# Reading a mixed surface: a heavy- and light-chain binder on a hydrolase-like domain

This site poses an awkward chemical problem. Acidic and basic side chains sit among small, greasy and polar ones, and much of the surface is loop. A binder must cover the greasy patches without burying charge that has no partner, and must satisfy the exposed polar groups.

The target is the KANL3/Tex30 alpha/beta hydrolase-like domain-containing protein from Gammaproteobacteria. The binder is an antibody Fv, numbered sequentially along each chain. Structures and outcomes here are all computed; none has been measured.

Target sequence: MAVGGKSMGGRMASLIADELQVDALVCLGYPFYAVGKPEKPRVAHLAELKTPALIIQGERDALGNRESVAGYTLSSAIELHWLRTANHDLKPLKVAGISHDQCLVESAQVIARFLRI

Starting design: VH: EVQLQESGPSLVKPSQTLSLTCSVTGDSITTSYLSWIRKFPGNKLEYMGYIGLSGRTNYHPSLKSRISITRDTSKNQHYLQLSSVTTEDTATYYCANFLMEYWGEGTLVTVSA VL: DIVLTQSPATLSVTPGDSVSLSCRASQSVRRRLHWYQQKSHESPRLLIKYAYRRISGIPSRFSGSGSGTDFTLSINSVETEDFGMYFCQQWRFNQYTFGGGTKLEIK

Predicted complex (target, then binder):
């Protein structure tokens, strides 16, 4: 059994994943911090997470960009997959040469490999 | 890169307390959670416990009455104390990060009269 | 208390052979089973986490499979640097139990 969700749904799933002993956690657009407050991340429980987890994140996500998240202590049970130039809705910049649909397909492929389906 | 090194006495007498230090270099965030593991003669490994980021500990049930895992983050050091040792506590002692991706070199501690 | 039973205890092979190492848990650990290698005079090295997820830098000849109670570490075309001890470890229950190990040695 896997649990997860988009944004806050993913965070809520992450808080109970270890207690429920689920097989995997999948989050899209994890809200690491409140907008504008990367110095106050809500990640303490992620540092000791035991459940294998995949977080698919846009590099420019206003709630958790690549530069800020690189400085956080996260359990090695967590695999971060960065979508190039994407925002919180997994939507890339037009100049990146990739479409929103391509980011969603990439996400689905990464999730399928992570879950082995 | 994280490096872990165990140190302490190699010989301890029965009934005494075994005390070891794990010195950590590299990423200071990883020094905030560490596990202790020991390997007995005959190649049996035993997970002893860990100390987490908040300072909360988790000990193997068979060791709970004798074990203490502590740390000094200002020195990047973690400590293992095991009281009332017997010859059955003779082992190589390792420190490792939380998910045991990085291990120290290990230190052999012999408990003998 | 959960017990992990590894078999065989010793496996003697020639380089180039392919081998499978077994780990059986006395109760289900789902996929929370890890594999370690320990060569003589070295510390353990994590190879596979969560039954099948190879650690970065571990050669692709190593693979893991299984879930629940029965797990396998496979080494395709054993190389001389692979000889040593192999341990499984469960992460479902707080004892974080290790198996008794399999020694892989040259024939």
């Amino acid at each position: 059994m896997a649990v997860g969700g988009k944004s806050m749904g993913g965070r809520m799933a992450s808080l109970i994943a270890d207690e429920l002993q689920v097989d995997a956690l999948v989050c899209l657009g994890y809200p690491f911090y409140a907008v504008g407050k990367p110095e106050k991340p809500r990640v303490a429980h992620l540092a000791e997470l035991k459940t294998p987890a995949l977080i698919i994140q846009g590099e420019r996500d206003a709630l958790g960009n690549r530069e800020s998240v690189a400085g956080y202590t996260l359990s090695s049970a967590i695999e971060l997959h960065w979508l190039r130039t994407a925002n919180h809705d997994l939507k890339p910049l037009k100049v990146a040469g990739i479409s929103h649909d391509q980011c969603l397909v990439e996400s689905a492929q990464v999730i399928a490999r992570f879950l082995r389906i | 890169e994280v490096q872990l090194q165990e140190s302490g006495p190699s010989l301890v007498k029965p009934s005494q307390t075994l005390s070891l230090t794990c010195s950590v270099t590299g990423d200071s965030i990883t020094t905030s959670y560490l596990s202790w593991i020991r390997k007995f003669p005959g190649n049996k490994l035993e997970y002893m416990g860990y100390i987490g980021l908040s300072g909360r500990t988790n000990y193997h049930p068979s060791l709970k009455s004798r074990i203490s895992i502590t740390r000094d983050t200002s020195k990047n050091q973690h400590y293992l104390q095991l009281s009332s040792v017997t010859t059955e506590d003779t082992a190589t002692y390792y420190c490792a990060n939380f998910l045991m991706e990085y291990w120290g070199e290990g230190t052999l501690v012999t408990v003998s009269a | 208390d959960i017990v992990l039973t590894q078999s065989p205890a010793t496996l003697s092979v020639t380089p180039g052979d392919s081998v499978s190492l077994s780990c059986r848990a006395s109760q289900s650990v789902r996929r929370r089973l890890h594999w370690y290698q320990q060569k003589s005079h070295e510390s353990p090295r994590l190879l596979i986490k969560y039954a099948y997820r190879r650690i970065s830098g571990i050669p692709s000849r190593f693979s893991g499979s299984g879930s629940g109670t029965d797990f396998t570490l496979s080494i395709n075309s054993v190389e001389t640097e692979d000889f040593g001890m192999y341990f499984c470890q469960q992460w479902r229950f707080n004892q974080y139990t290790f198996g008794g190990g399999t020694k892989l040695e040259i024939k």

The starting design has no confident predicted placement on the target, so its contacts cannot be read.

## The light-chain loops and CDR-H2

Problem: Light-chain R30->M + Y96->W replaces a positive charge in CDR-L1 with a flexible, greasy chain, and one aromatic ring in CDR-L3 with a larger one. Does this help the starting design?

Solution: This design scores below the start in the prediction, so the start remains the best design so far. Neither version has a trustworthy placement, so contacts cannot explain the drop or divide the blame.

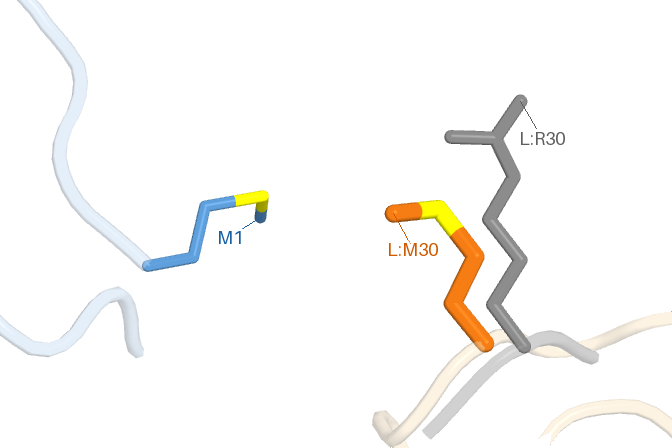
Light-chain R30->M near target M1, old binder laid onto the new pose; old side chain gray, new one orange, target residues blue. Here and below, any dashes link polar atoms that lie close in one sampled model; the discussion ignores those that don't recur across predictions.

Problem: Heavy-chain Y50->F + light-chain R92->L removes a hydroxyl from CDR-H2 and a positive charge from CDR-L3. What does the prediction make of a less polar pair?

Solution: It comes out behind in the prediction, and the start is kept. Both edits reduce polarity, but with no confident placement before or after, the cause stays open.

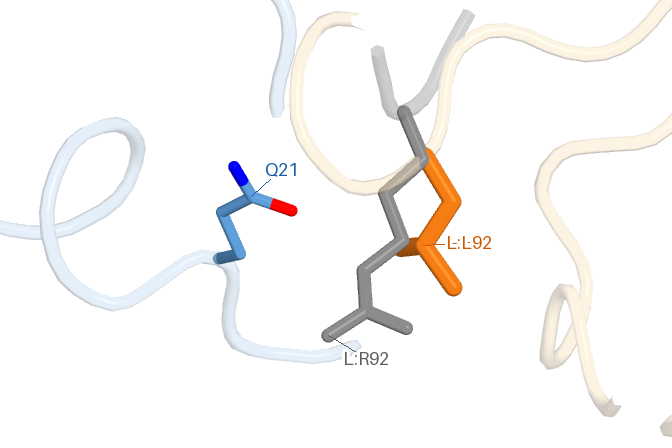
Light-chain R92->L, with target Q21.

Problem: Light-chain R53->K + Y96->N keeps the positive charge in CDR-L2 but changes its shape, while CDR-L3 trades a ring for a small amide. How does it fare?

Solution: The design underperforms the start in silico and is set aside. Again no contacts can be read, so the two edits cannot be separated.

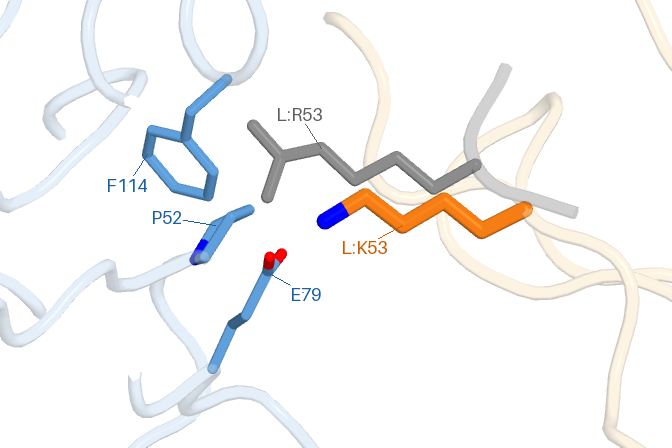
Light-chain R53->K, with target P52, E79 and F114.

## CDR-L2 and CDR-L3

Problem: Light-chain Y52->F, in CDR-L2, keeps the aromatic ring and drops its hydroxyl. Is that one group worth having?

Solution: The edit outperforms the start in silico and becomes the best design so far. A confident placement now appears, with F52 packing against target R116. The earlier contacts are unknown, but a less polar ring may suit this spot better.

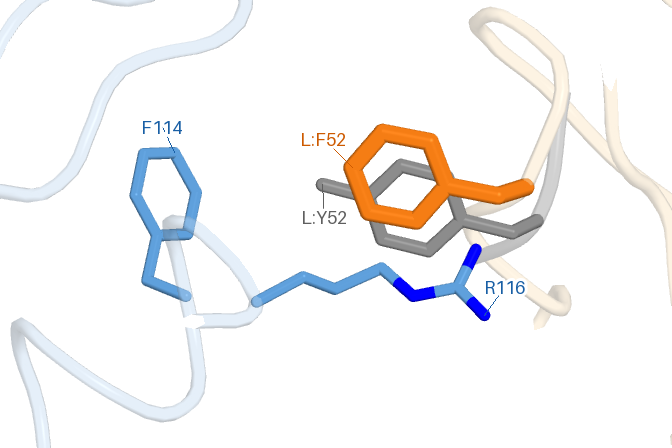
Light-chain Y52->F, with target F114 and R116.

Problem: Light-chain R92->Y, in CDR-L3, exchanges a long, charged side chain for an aromatic one. Which does this spot prefer?

Solution: The prediction puts it level with the best design so far, which is kept. R92 bonds target Q21 through both its backbone and its side chain; Y92 packs on Q21 instead. Elsewhere, heavy-chain Y33 and light-chain N94 gain hydrogen bonds to the A47 backbone and to K50, while heavy-chain L99 loses its packing on S76. These gains and losses may roughly cancel.

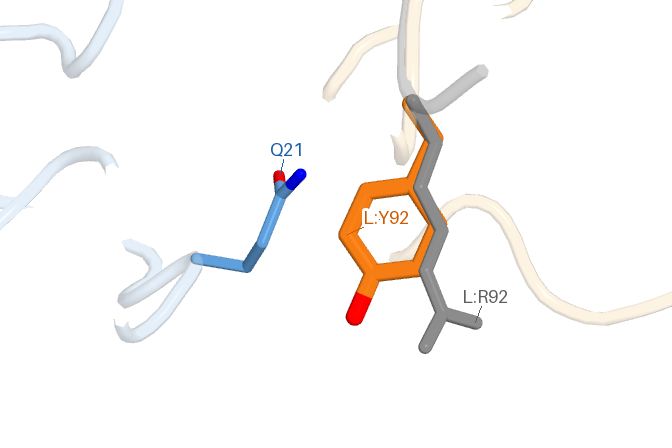
Light-chain R92->Y, with target Q21.

Problem: Light-chain R92->K keeps the charge at the same position on a slimmer side chain. Does the shape of the charged group matter?

Solution: Not visibly: the edit neither helps nor hurts in silico, and the best design so far stands. K92 keeps both the backbone and side-chain hydrogen bonds to target Q21. Nearby, light-chain R30 gives up a hydrogen bond to the Q21 backbone and forms a salt bridge with D23. Preserved contacts fit an unchanged result.

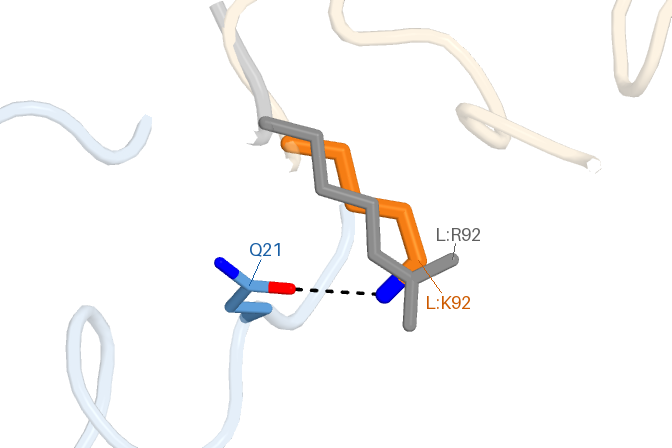
Light-chain R92->K, with target Q21.

## The heavy-chain loops and CDR-L2

Problem: Heavy-chain I29->Y + light-chain Y50->A adds a polar ring to CDR-H1 and cuts a ring from CDR-L2 down to a methyl group. What is the net effect?

Solution: The pair is expected to hurt badly, and it is not carried forward. Beforehand, I29 packs on target T73, while Y50 hydrogen-bonds to the K50 backbone and packs on K50 and P52. Afterwards no confident placement remains. Alanine can supply neither the ring nor the hydroxyl, a likely contributor, though the I29 edit may share the blame.

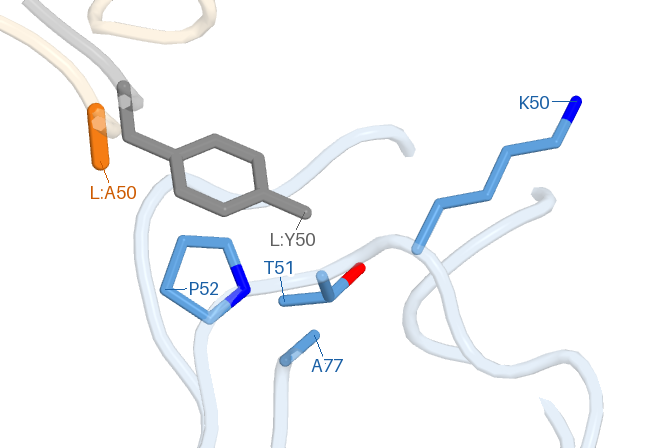
Light-chain Y50->A, with target K50, T51, P52 and A77.

Problem: Heavy-chain S28->E introduces a negative charge in CDR-H1. Does the target respond to it?

Solution: The design scores about even with the best design so far, which is retained. Neither S28 nor E28 makes a steady contact with the target, which fits the flat result. The one change noted is light-chain R31 packing on D23.

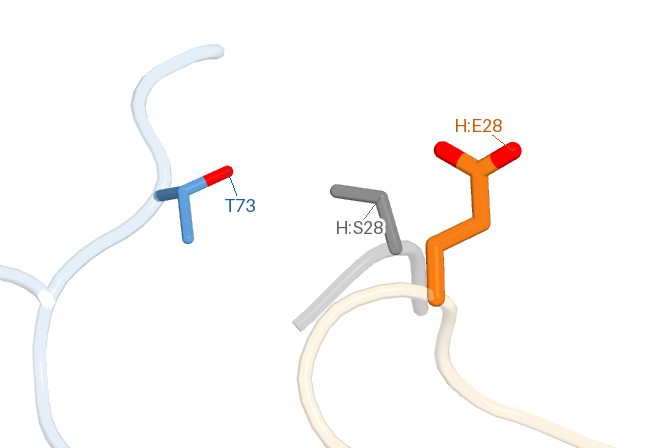
Heavy-chain S28->E, with target T73.

Problem: Heavy-chain F98->K, in CDR-H3, puts a charged chain where an aromatic ring was. Can lysine do the job?

Solution: It falls far behind in the prediction and is dropped. F98 packs on target K50, and with K98 the confident placement is lost. Lysine lacks the greasy ring, and its charge matches that of K50, so repulsion is a plausible reason.

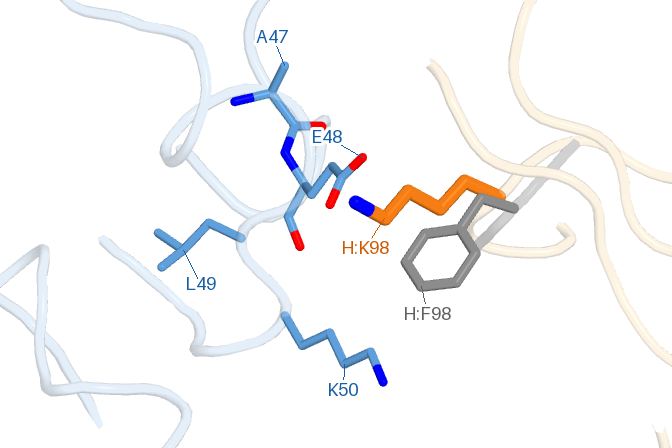
Heavy-chain F98->K, variant laid onto the earlier design's pose, with target A47, E48, L49 and K50.

Problem: Heavy-chain I29->W + light-chain F52->G enlarges a side chain in CDR-H1 and removes one from CDR-L2. Could one make up for the other?

Solution: The combination scores far below the best design so far, which stays in place. I29's packing on target T73 and F52's packing on R116 both give way to a model without a confident placement. Glycine has no side chain with which to cover R116, but the loss cannot be pinned on either edit alone.

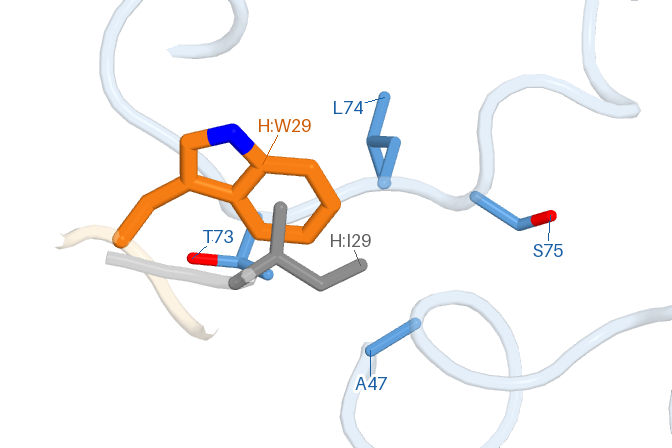
Heavy-chain I29->W, with target A47, T73, L74 and S75.

## CDR-H3, CDR-L1 and CDR-L3

Problem: Heavy-chain E101->D + light-chain R32->Y shortens an acid in CDR-H3 and swaps charge for an aromatic ring in CDR-L1. How does the new pair compare?

Solution: It comes out ahead in the prediction, and both edits are carried forward. D101 keeps the hydrogen bond to target S76. Y32 keeps R32's bond to the V22 backbone but loses its packing on Q21 and its bond to T51. Meanwhile heavy-chain Y33 bonds to the A47 backbone and packs on T73, and light-chain R30 forms a salt bridge with D23. Those gains may outweigh the losses, which include L99's packing on S76 and R92's backbone bond to Q21. Neither edit earns sole credit.

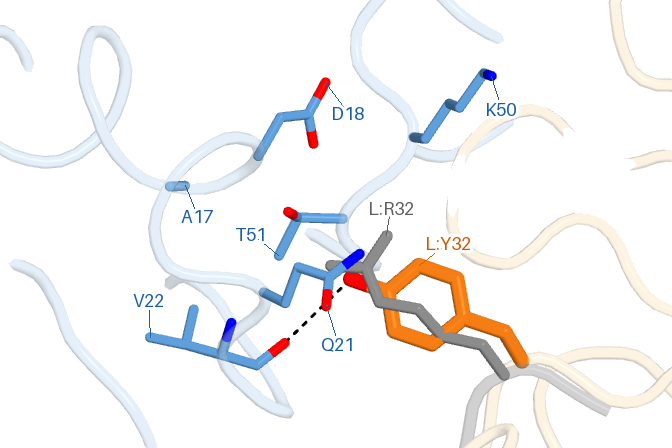
Light-chain R32->Y, with target A17, D18, Q21, V22, K50 and T51.

Problem: Light-chain W91->N + R92->Y changes two neighbors in CDR-L3: a bulky ring becomes a small amide, and a charged chain becomes a ring. Do they work together?

Solution: The pair outperforms the best design so far in silico and replaces it. W91 only grazes target K50, whereas N91 forms a backbone hydrogen bond to it. R92's side-chain bond to Q21 gives way to Y92's backbone bond and packing there. Y32 also gains packing on T51 and P52, while R30, F93 and N94 each lose a contact. R92->Y was neutral alone in an earlier design, so N91 may matter, but the surroundings have changed too.

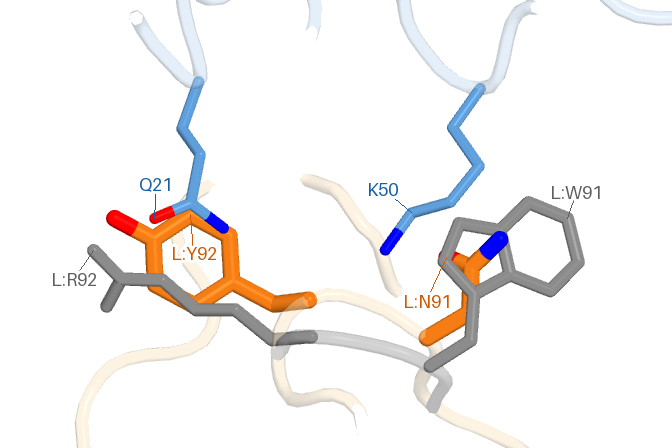
Light-chain W91->N and R92->Y, with target Q21 and K50.

Problem: Light-chain Y92->D puts a short acid in CDR-L3, within reach of a target lysine. Is the added charge useful?

Solution: The edit is expected to hurt, and by a large margin, so Y92 stays. Its backbone bond to and packing on target Q21 shrink to slight contact with Q21 and K50. Light-chain R30 picks up new contacts with Q21 and V22, yet they do not rescue the score. Losing the aromatic ring is the likeliest reason.

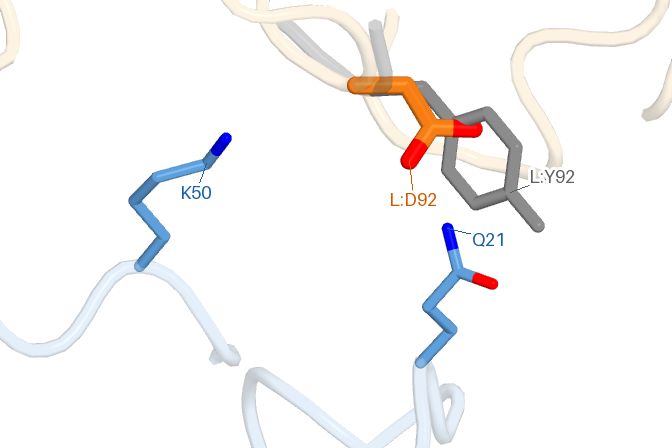
Light-chain Y92->D, with target Q21 and K50.

## CDR-H1, CDR-H2 and the light-chain loops

Problem: Heavy-chain T30->K + S54->F adds a charge to CDR-H1 and a greasy ring to CDR-H2. Can these positions be put to work?

Solution: The design comes out behind in the prediction and is not adopted. T30 has no steady target contact, nor does K30. S54 makes slight contact with target E48, and F54 loses even that. So little contact changes that the drop is not really explained.

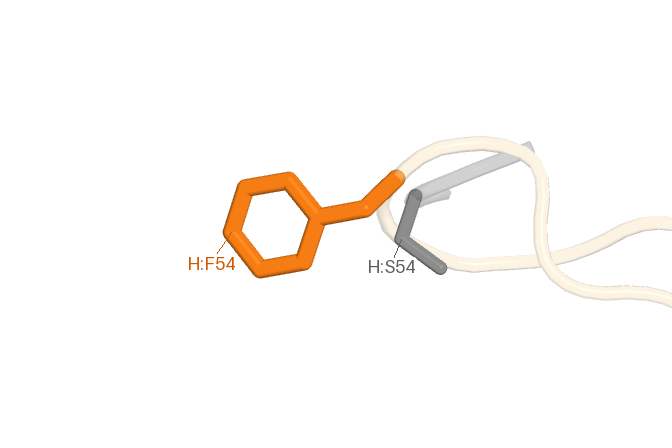
Heavy-chain S54->F, with no target residue close enough to be drawn.

Problem: Light-chain Y50->L, in CDR-L2, keeps a sizable greasy side chain but gives up the ring and hydroxyl. Is greasy bulk enough here?

Solution: No; the edit scores far below the best design so far, and Y50 is kept. Y50 hydrogen-bonds to the target's K50 backbone and packs on P52 and A77, but L50 leaves no confident placement. Leucine cannot form the side-chain hydrogen bond, which probably matters.

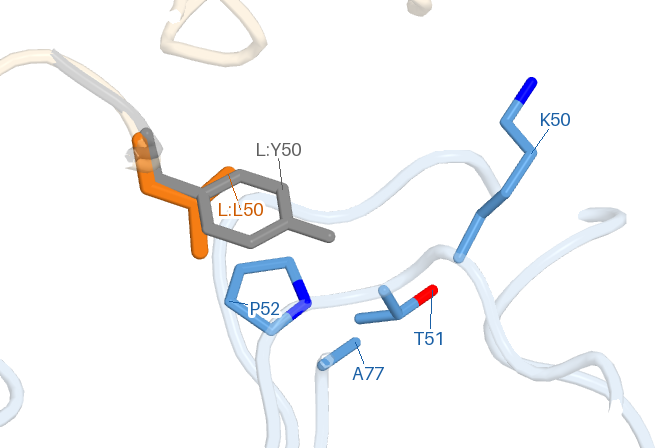
Light-chain Y50->L, variant laid onto the earlier design's pose, with target K50, T51, P52 and A77.

Problem: Light-chain Y92->R brings arginine back to CDR-L3, now beside N91. Does it still match tyrosine?

Solution: It underperforms in silico, so Y92 remains. Yet R92 keeps the backbone bond to target Q21 and the packing there, and adds a side-chain bond. R30 and Y32 gain bonds as well, to the Q21 backbone and to T51. The contacts do not explain this loss.

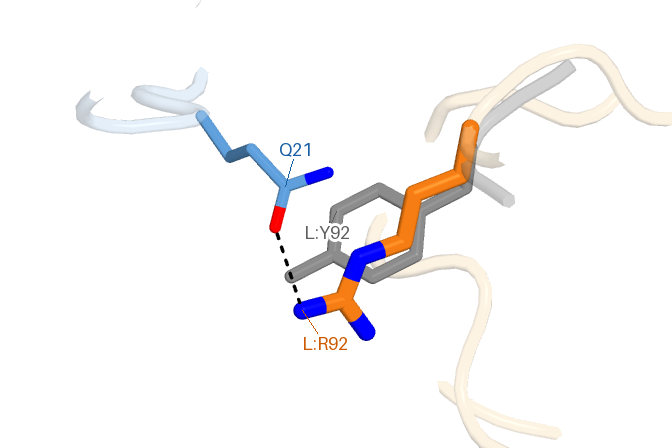
Light-chain Y92->R, with target Q21.

Problem: Light-chain Y32->E + Y92->Q replaces two aromatic rings, in CDR-L1 and CDR-L3, with an acid and an amide. Can polar chains stand in for them?

Solution: The prediction puts this design far behind, and it is rejected. Y32's bond to the target's V22 backbone and its packing on T51 and P52 can no longer be seen, nor can Y92's contacts with Q21, because no confident placement remains. Loss of both rings is a reasonable suspect, but the edits are not separated.

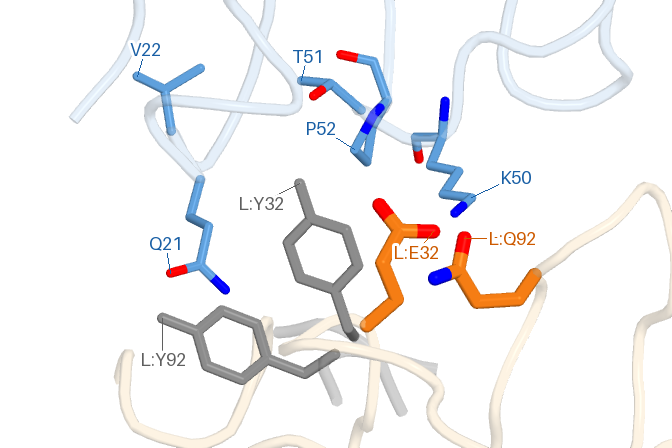
Light-chain Y32->E and Y92->Q, with target Q21, V22, K50, T51 and P52.

The overall best design carries heavy-chain E101->D and light-chain R32->Y, Y52->F, W91->N and R92->Y. It scores far above the start in the prediction, with moderate confidence in its interface.

Final design: VH: EVQLQESGPSLVKPSQTLSLTCSVTGDSITTSYLSWIRKFPGNKLEYMGYIGLSGRTNYHPSLKSRISITRDTSKNQHYLQLSSVTTEDTATYYCANFLMDYWGEGTLVTVSA VL: DIVLTQSPATLSVTPGDSVSLSCRASQSVRRYLHWYQQKSHESPRLLIKYAFRRISGIPSRFSGSGSGTDFTLSINSVETEDFGMYFCQQNYFNQYTFGGGTKLEIK

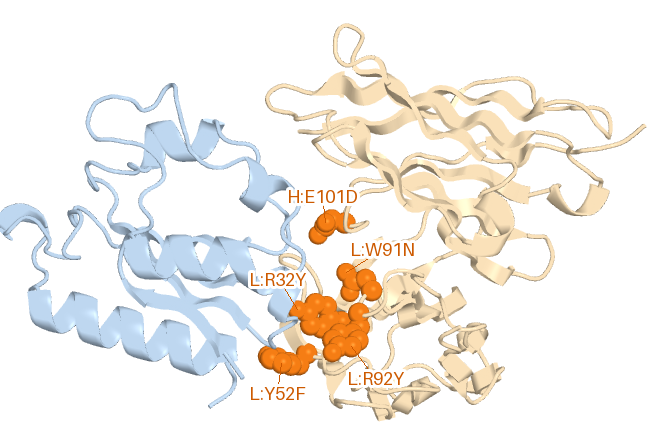
The whole final complex, target pale blue and binder pale orange, with side chains that differ from the start as orange spheres.

## What this target wants from a binder

The predictions favor aromatic side chains at several light-chain positions. Y50 needs both its ring and its polar group: leucine alone costs a great deal, and alanine fails in company. At 52, phenylalanine beats tyrosine and covers target R116. At 92, arginine, lysine and tyrosine were equivalent early on, but beside N91 tyrosine is favored over arginine and strongly over aspartate. Y32 looks useful against V22, T51 and P52, though it was only tested alongside other edits.

On the heavy chain, F98 should stay aromatic and uncharged, packing on E48 and K50. Y33 reaches A47 and T73, L53 meets E48, and D101 bonds to S76. Position 28 tolerates an acid, while replacements for I29 failed only in pairs, so its own value is uncertain.

Charge is modelled as helpful where it finds a partner, as light-chain R30 does with target D23. What to avoid is lysine in place of F98, and trading the light-chain rings at 50 and 92 for side chains that cannot replace their contacts.